Variants of an antibody Fv against an Actinomycetota monooxygenase

The starting design is an antibody Fv that sits with loops from both chains on a largely acidic face of its target, a monooxygenase from Actinomycetota. Every structure and outcome here comes from computation, and nothing has been measured.

Target sequence: MTATREVGVDLQESGEDVRRMVTAIEKDNPGMRVTHLPGLIKVNSPGKLVIKRETIEDELGREWETHEFQLSIVSYYGNISDYDDDEIVISWDH

Starting design: VH: QVQLVQSGAEVKKPGSSVKVSCKASGYTFTDFNISWVRQAPGQGLEYLGIIIPILDVANYNEKFKGRVTITADKSTSTAYMELSSLRSEDTAVYYCARFDNGRRAEEVGGAVWGQGTMVTVSS VL: DVVMTQSPLSLPVTLGQPASISCRSSQSLVRSYGNPKLYWFQQRPGQSPRRLIYEVHNRDSGVPDRFSGSGSGTDFTLKISRVEAEDVGVYYCMQKLHLQKTFGQGTKLEIK

This is the structural model for those sequences.
């Protein structure tokens, strides 16, 4: 097994919307691991984590903007390699 | 109505630094990213980097990593680009620009460029 | 890095005639959804660049319909159906696949 440097994000557990967002993120990131802790949701993915606006909107059932993601972030691990109005990508690439 | 207004022209000596400002108006500053691009006289466009104001995170062209610093001040809706260890080949017009699009493009006028800031590096 | 290669670099055109500018990327710009993030900019003499086309073929507000974009994958084209005097300037393609952006070398359009 080749060790792939993980990336991730820790999200503030603030209610149903964050849990629905995590469901959306799981759909877009095969191999992602989710760890539920008191007040916190830890998301880890091998090499790359993609947060897609379209998938999150489908899960939330409403409009959502990528800049709203900041409201949920406690910390992240990796580099922000993309951030626009369609998606956010965390990876070790630049 | 949407505008990016840059600071004025600068003349610098080799080895010094320059800091260019870019004040945004007509939209919510933290909703969109600001990129920095330069153009040497008679040359094409060259990307320097980007600031993501809502996260206060910058990303840089590898060519300039270590010499360029890009920041934002949310309270004044202003982005900054600082280039250090200036050389004569850094003489260029420096632009800030907003390239974001999507469903909000009609609300905020699409891509917007600043008027440019001429930086001249001469001994 | 994604390298963007434009051709031609110099494009003399007779007024009223069509013009075509090619842009090729070193990597595919295909996305899982939406159009590739391939943009076209116009820079008139002495002015800041302005965006003409976003996401391959969408014209920005105020851009005349004589400008059109097309392409997919690695090959993209900007066309001007009938060149007017105001179209003089340099045209750049740009990719925005990730935060790192790269421009083509530019195509200088001149009236002959």
């Amino acid at each position: 097994m080749t060790a792939t440097r993980e990336v991730g994000v820790d999200l503030q557990e603030s209610g149903e919307d964050v849990r629905r967002m995590v469901t959306a993120i799981e759909k877009d990131n095969p191999g992602m691991r989710v760890t539920h802790l008191p007040g916190l949701i830890k998301v880890n993915s091998p090499g790359k984590l993609v947060i897609k606006r379209e998938t999150i909107e489908d899960e939330l059932g409403r409009e959502w903007e990528t800049h709203e993601f900041q409201l949920s972030i406690v910390s992240y691990y990796g580099n922000i390699s993309d951030y626009d109005d369609d998606e956010i990508v965390i990876s070790w690439d630049h | 109505q949407v505008q990016l207004v840059q600071s004025g022209a600068e003349v610098k000596k080799p080895g010094s630094s320059v800091k260019v400002s870019c004040k945004a108006s007509g939209y919510t500053f933290t909703d969109f990213n600001i990129s920095w691009v330069r153009q040497a006289p008679g040359q094409g466009l060259e990307y320097l980097g980007i600031i993501i104001p809502i996260l206060d995170v910058a990303n840089y062209n590898e060519k300039f990593k270590g010499r360029v610093t890009i920041t934002a001040d949310k309270s004044t809706s202003t982005a900054y680009m600082e280039l250090s260890s200036l050389r004569s080949e850094d003489t260029a017009v420096y632009y800030c620009a907003r390239f974001d699009n999507g469903r909000r493009a009609e609300e905020v006028g699409g891509a917007v460029w600043g008027q440019g800031t001429m930086v001249t590096v001469s001994s | 890095d994604v390298v963007m290669t434009q051709s031609p670099l110099s494009l003399p055109v007779t007024l009223g005639q069509p013009a075509s500018i090619s842009c090729r990327s070193s990597q595919s710009l295909v996305r899982s959804y939406g159009n590739p993030k391939l943009y076209w900019f116009q820079q008139r003499p002495g002015q800041s660049p302005r965006r003409l086309i976003y996401e391959v073929h969408n014209r920005d507000s105020g851009v005349p319909d004589r400008f059109s974009g097309s392409g997919s994958g690695t090959d993209f084209t900007l066309k001007i159906s009938r060149v007017e005097a105001e179209d003089v300037g340099v045209y750049y393609c740009m990719q925005k696949l990730h935060l790192q952006k790269t421009f083509g070398q530019g195509t200088k359009l001149e009236i002959k």

Binder residues carry H: or L: for the heavy or light chain and are numbered sequentially along each, while target residues have no prefix. CDR-H2 supplies the nonpolar part of the interface, with H:Ile52, H:Ile54 and H:Leu55 gathered around Tyr83 on a target strand. H:Asp31 hydrogen-bonds to His67 in a helix, and H:Arg103 reaches from CDR-H3 into a cluster of glutamates. The light chain sets basic side chains against Asp84 and Asp86. Each mutant is made from, and judged against, the best design so far, which I call the reference.

The double mutation H:p.Asp100Ala/L:p.His98Gly is likely a large improvement. H:Asp100 in CDR-H3 has no stable partner, and the alanine only grazes Asp85; in CDR-L3, histidine and glycine alike just brush Ser81 and Asp82. The pose shifts, however, so that H:Phe32 and H:Asn101 engage Asp85 in place of H:Gly102, and H:Val57 leaves Ile80. Shedding a negative charge and some bulk may let the Fv settle better on this acidic surface, though this mutant cannot apportion the credit. It becomes the reference.

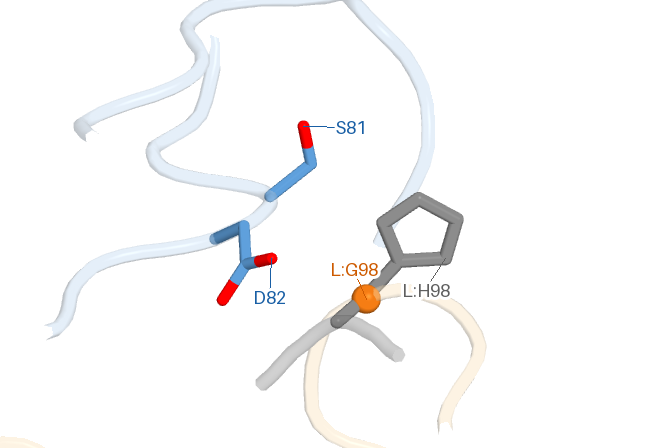
L:p.His98Gly beside Ser81 and Asp82, with the old side chain gray, the new one orange and target residues blue. Each close-up shows one of several predicted models, with close polar atoms joined by dashes; the description keeps to bonds found in a majority of the models.

The model says H:p.Phe32Leu/H:p.Arg103Lys weakens the interface with the target. The phenylalanine rests against Asp85, which leucine hardly reaches. The arginine forms salt bridges to Glu57, Glu63 and Glu65 and a hydrogen bond to the Trp64 backbone, whereas lysine holds only Glu63. H:Ile54 also comes away from His67 and Tyr83. Either mutation could be responsible, and neither is kept.

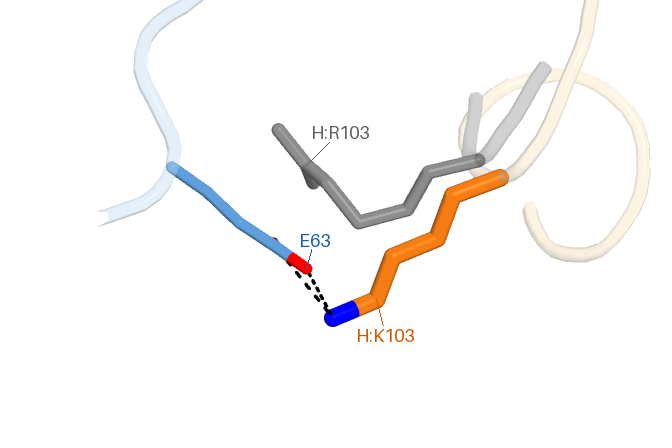
H:p.Arg103Lys near Glu63, with the old binder laid onto the new pose.

The H:p.Asp31Asn variant is predicted to perform worse than the reference. The amide in CDR-H1 still hydrogen-bonds to His67 and adds contact with Glu65, so the local contacts do not explain the decline. The charge itself may matter beside the histidine, although L:Tyr33 also loses its hydrogen bond to Glu87.

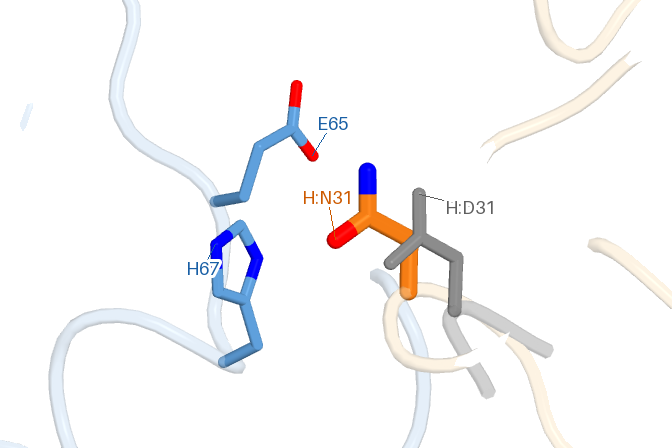
H:p.Asp31Asn with Glu65 and His67.

H:p.Arg103Tyr is likely a setback. Tyrosine offers a hydrogen bond to Glu57 in the helix, but the salt bridges go, as does the hold on the loop from Glu63 to Glu65. A neutral ring is presumably a poor substitute for a cation among these carboxylates.

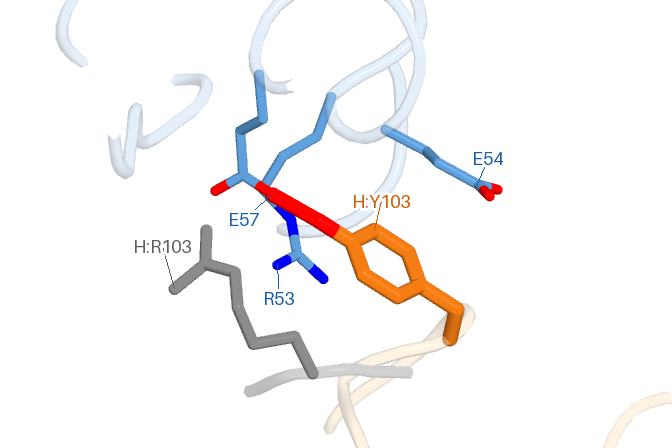
H:p.Arg103Tyr with Arg53, Glu54 and Glu57, the old binder superposed on the new pose.

The model says H:p.Ile52Trp greatly weakens the interface. Tryptophan still lies against Tyr83, as isoleucine does, but H:Asp31 and H:Ile54 lose their contacts with His67, and H:Phe32 leaves Asp85. I read this as an indole too large for the space, levering its neighbors off the target.

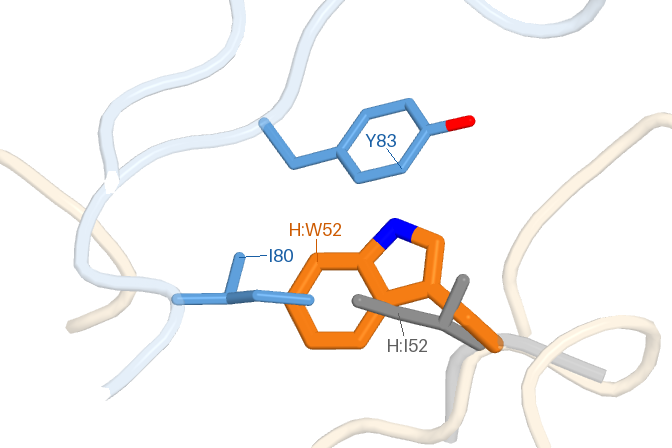
H:p.Ile52Trp with Ile80 and Tyr83, the old binder superposed on the new pose.

On its own, H:p.Arg103Lys is expected to perform worse than the reference. Here the lysine merely skims Arg53 and makes none of the arginine's bonds to the glutamates or the Trp64 backbone. Positive charge alone therefore seems insufficient. The broad guanidinium group can donate hydrogen bonds to widely spaced acceptors, which a compact amine does less readily.

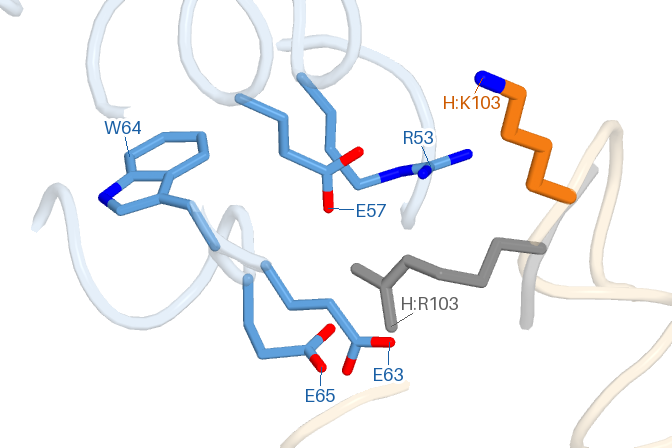
H:p.Arg103Lys among Arg53, Glu57, Glu63, Trp64 and Glu65.

L:p.Gly98Asn is likely a step backward. Asparagine settles against Ser81, which glycine scarcely meets, but across the interface H:Asn101 loses a hydrogen bond to Asp85. A side chain at this point in CDR-L3 may disturb the seating of the Fv by more than its own contact is worth.

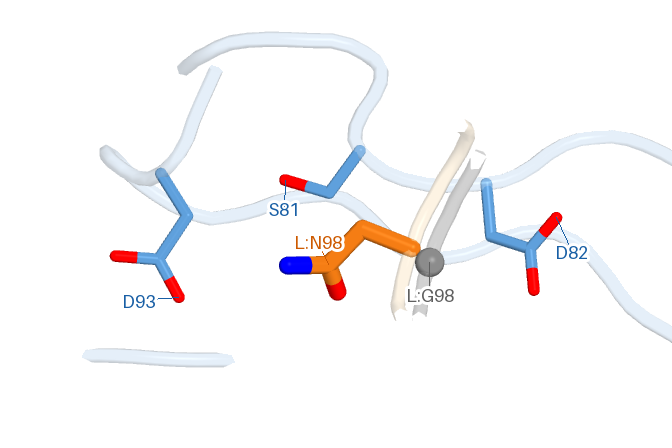
L:p.Gly98Asn with Ser81, Asp82 and Asp93.

In the model, H:p.Arg103Asp/L:p.Leu99Ser severely weakens the interface. No reliable placement of the Fv emerges, so there are no new contacts to read. In the reference pose, aspartate would face the glutamates that arginine pairs with, and serine would give up the leucine's packing against Asp82. Charge repulsion is a plausible cause, but the two mutations cannot be separated here.

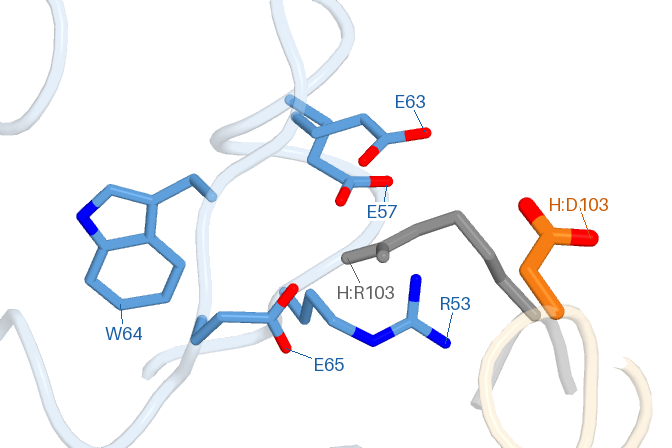
H:p.Arg103Asp laid onto the earlier pose, with Arg53, Glu57, Glu63, Trp64 and Glu65.

Against the target, the H:p.Asn33Pro variant is predicted to perform better than the reference. This CDR-H1 position trades a hydrogen bond to the Tyr83 backbone for packing against the same residue. H:Val57 returns to Ile80 and L:Lys37 pairs with Asp84, while H:Phe32 eases off Asp85 and H:Ile54 off Tyr83. Proline probably suits the nonpolar surroundings of the tyrosine and may also stiffen the loop. This mutant is the new reference.

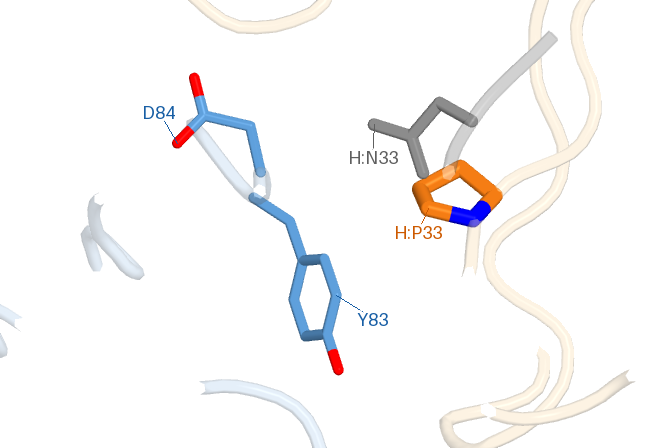
H:p.Asn33Pro beside Tyr83 and Asp84.

H:p.Phe32Ile is likely a wash. The phenylalanine now only grazes Asp85, and isoleucine makes no lasting contact, so there seems little to lose. H:Arg104 gains a salt bridge to Asp85 without evident net benefit, and the reference stands.

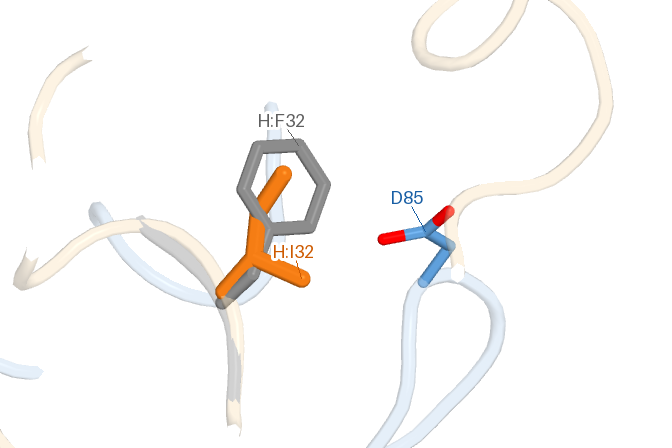
H:p.Phe32Ile with Asp85.

The model says L:p.Gly98His, which restores the starting residue, weakens the interface. Both residues touch Ser81 and Asp82 only lightly, so the direct contacts offer no explanation, though L:Lys37 swaps Asp86 for Asp82 and Glu87. Taken with the asparagine mutant, this suggests that glycine's small size or backbone freedom is useful, and that it contributed to the gain in the first double mutant.

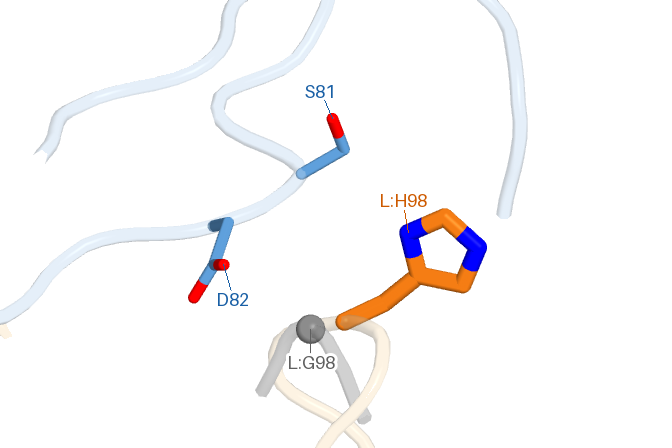
L:p.Gly98His with Ser81 and Asp82.

The H:p.Asp31Ile variant is computed to fare worse than the reference. Isoleucine keeps the packing against His67 but cannot make the aspartate's hydrogen bond. Since asparagine retains that bond and also falls short, the missing carboxylate looks like the common cause.

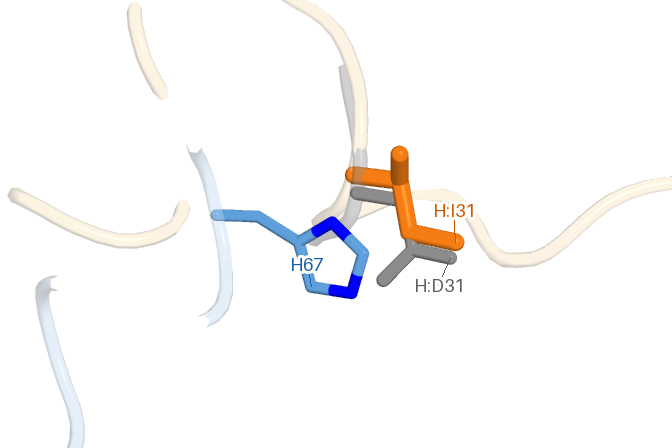
H:p.Asp31Ile beside His67.

H:p.Asp31Glu is likely neutral. Glutamate lies against His67 without the hydrogen bond, yet it keeps the negative charge. That supports the idea that an acidic side chain matters more here than the particular bond. The reference retains aspartate.

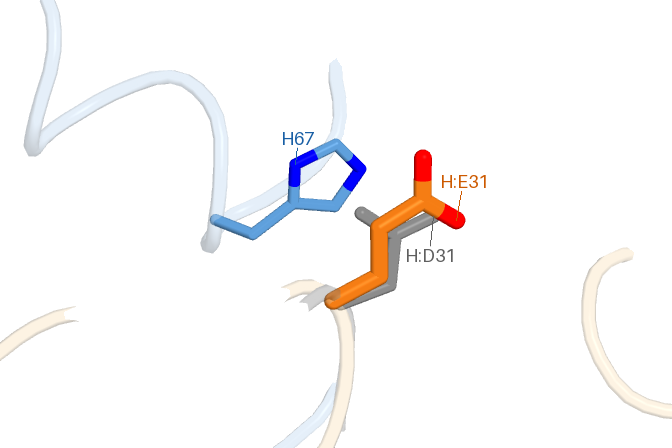
H:p.Asp31Glu beside His67.

According to the model, H:p.Asn101Arg weakens the interface. The hydrogen bond from this CDR-H3 backbone to Asp85 survives, and arginine adds packing on the acidic loop and a salt bridge to Asp86. It also brings its charge close to Arg53. That repulsion, or the cost of confining a long charged side chain, may outweigh the gains.

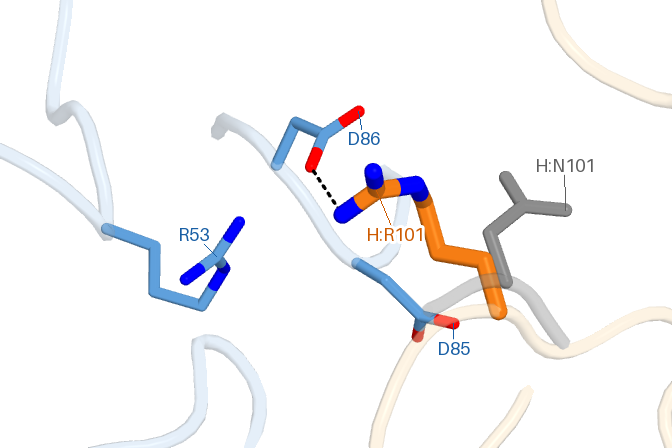
H:p.Asn101Arg with Arg53, Asp85 and Asp86.

The L:p.Tyr33Asn variant is predicted to perform on par with the reference. The CDR-L1 tyrosine leans on Lys52 and Glu87 and hydrogen-bonds to the latter, while asparagine finds no consistent partner. Those contacts apparently contribute little on balance. The mutation is not carried forward.

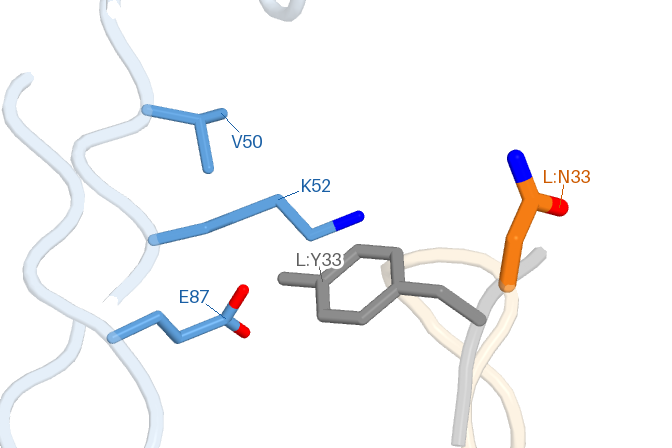
L:p.Tyr33Asn with Val50, Lys52 and Glu87.

L:p.Leu97Arg likely makes no real difference. Neither side chain at this CDR-L3 position engages the target in a sustained way, and leucine stays. Even against an acidic surface, an added positive charge without a partner seems to bring nothing.

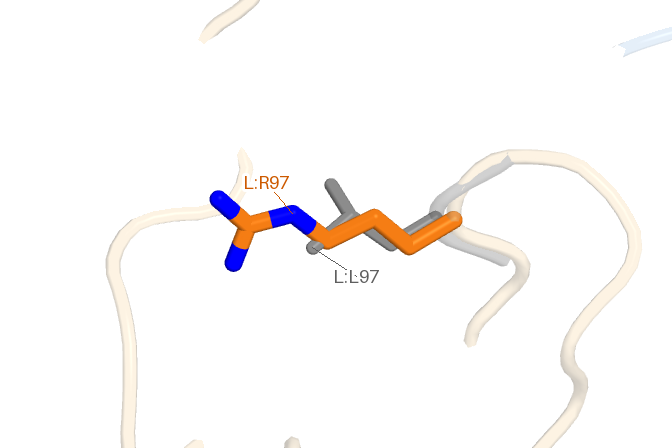
L:p.Leu97Arg, with no target residue near enough to draw.

The model says L:p.Lys96Leu weakens the interface with the target. Lysine bridges from CDR-L3 to Asp82 and Asp84, which flank Tyr83 on the strand, and leucine reaches neither. L:Leu99 also slips off Tyr83. A new hydrogen bond from the L:Gly98 backbone to Asp82 apparently cannot make up for the lost charge pairing.

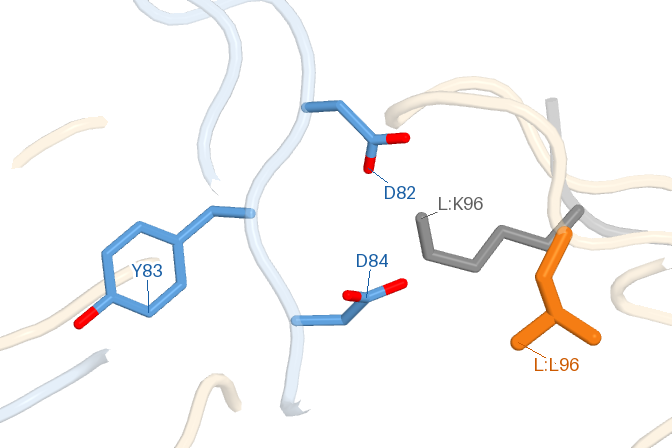
L:p.Lys96Leu with Asp82, Tyr83 and Asp84.

Against the target, the H:p.Leu55Tyr variant is expected to perform better than the reference. Leucine in CDR-H2 covers Ile80 and Tyr83. Tyrosine keeps both, extends over Gln70, Ile73 and Tyr76, and hydrogen-bonds to the Gln70 backbone. The ring appears to fill out a mostly nonpolar patch, with the hydroxyl suited to the polar backbone at its edge. The mutation is kept.

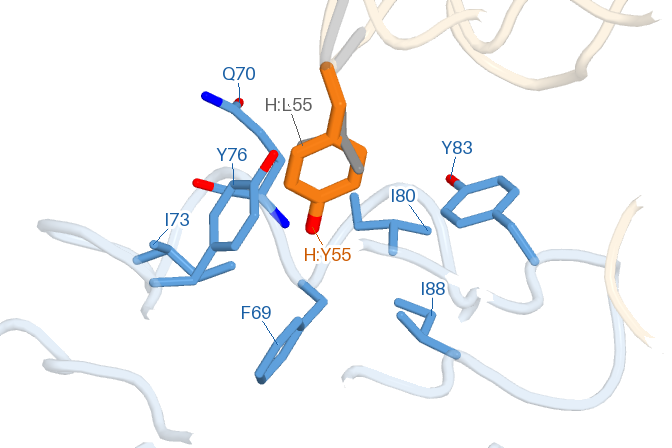
H:p.Leu55Tyr among Phe69, Gln70, Ile73, Tyr76, Ile80, Tyr83 and Ile88.

The best design overall is thus H:p.Asn33Pro/H:p.Leu55Tyr/H:p.Asp100Ala/L:p.His98Gly. It is predicted to be far better than the start, and its interface is modelled with confidence.

Final design: VH: QVQLVQSGAEVKKPGSSVKVSCKASGYTFTDFPISWVRQAPGQGLEYLGIIIPIYDVANYNEKFKGRVTITADKSTSTAYMELSSLRSEDTAVYYCARFANGRRAEEVGGAVWGQGTMVTVSS VL: DVVMTQSPLSLPVTLGQPASISCRSSQSLVRSYGNPKLYWFQQRPGQSPRRLIYEVHNRDSGVPDRFSGSGSGTDFTLKISRVEAEDVGVYYCMQKLGLQKTFGQGTKLEIK

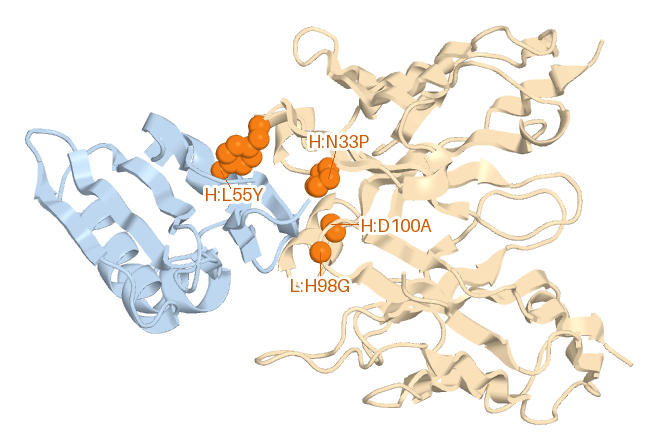
The whole final complex, with the target pale blue, the binder pale orange and side chains that differ from the start as orange spheres.

For this target, the predictions favor close nonpolar packing around Tyr83, flanked by well-placed charges. The packing comes from proline at H:33, isoleucine at H:52 and leucine at L:99, with a tyrosine at H:55 reaching toward Gln70, Ile73 and Tyr76. The preferred charges are arginine at H:103 for Glu57, Glu63 and Glu65, lysine at L:96 for Asp82 and Asp84, and either acidic residue at H:31 beside His67. Glycine is favored at L:98; alanine at H:100 accompanies it but is never tested alone. H:32, L:33 and L:97 each tolerate the single substitution tried.

The predictions disfavor tryptophan at H:52, asparagine or histidine at L:98, neutral replacements at H:31 or L:96, and an arginine at H:101 close to Arg53. They also disfavor every replacement tried for H:Arg103, including lysine.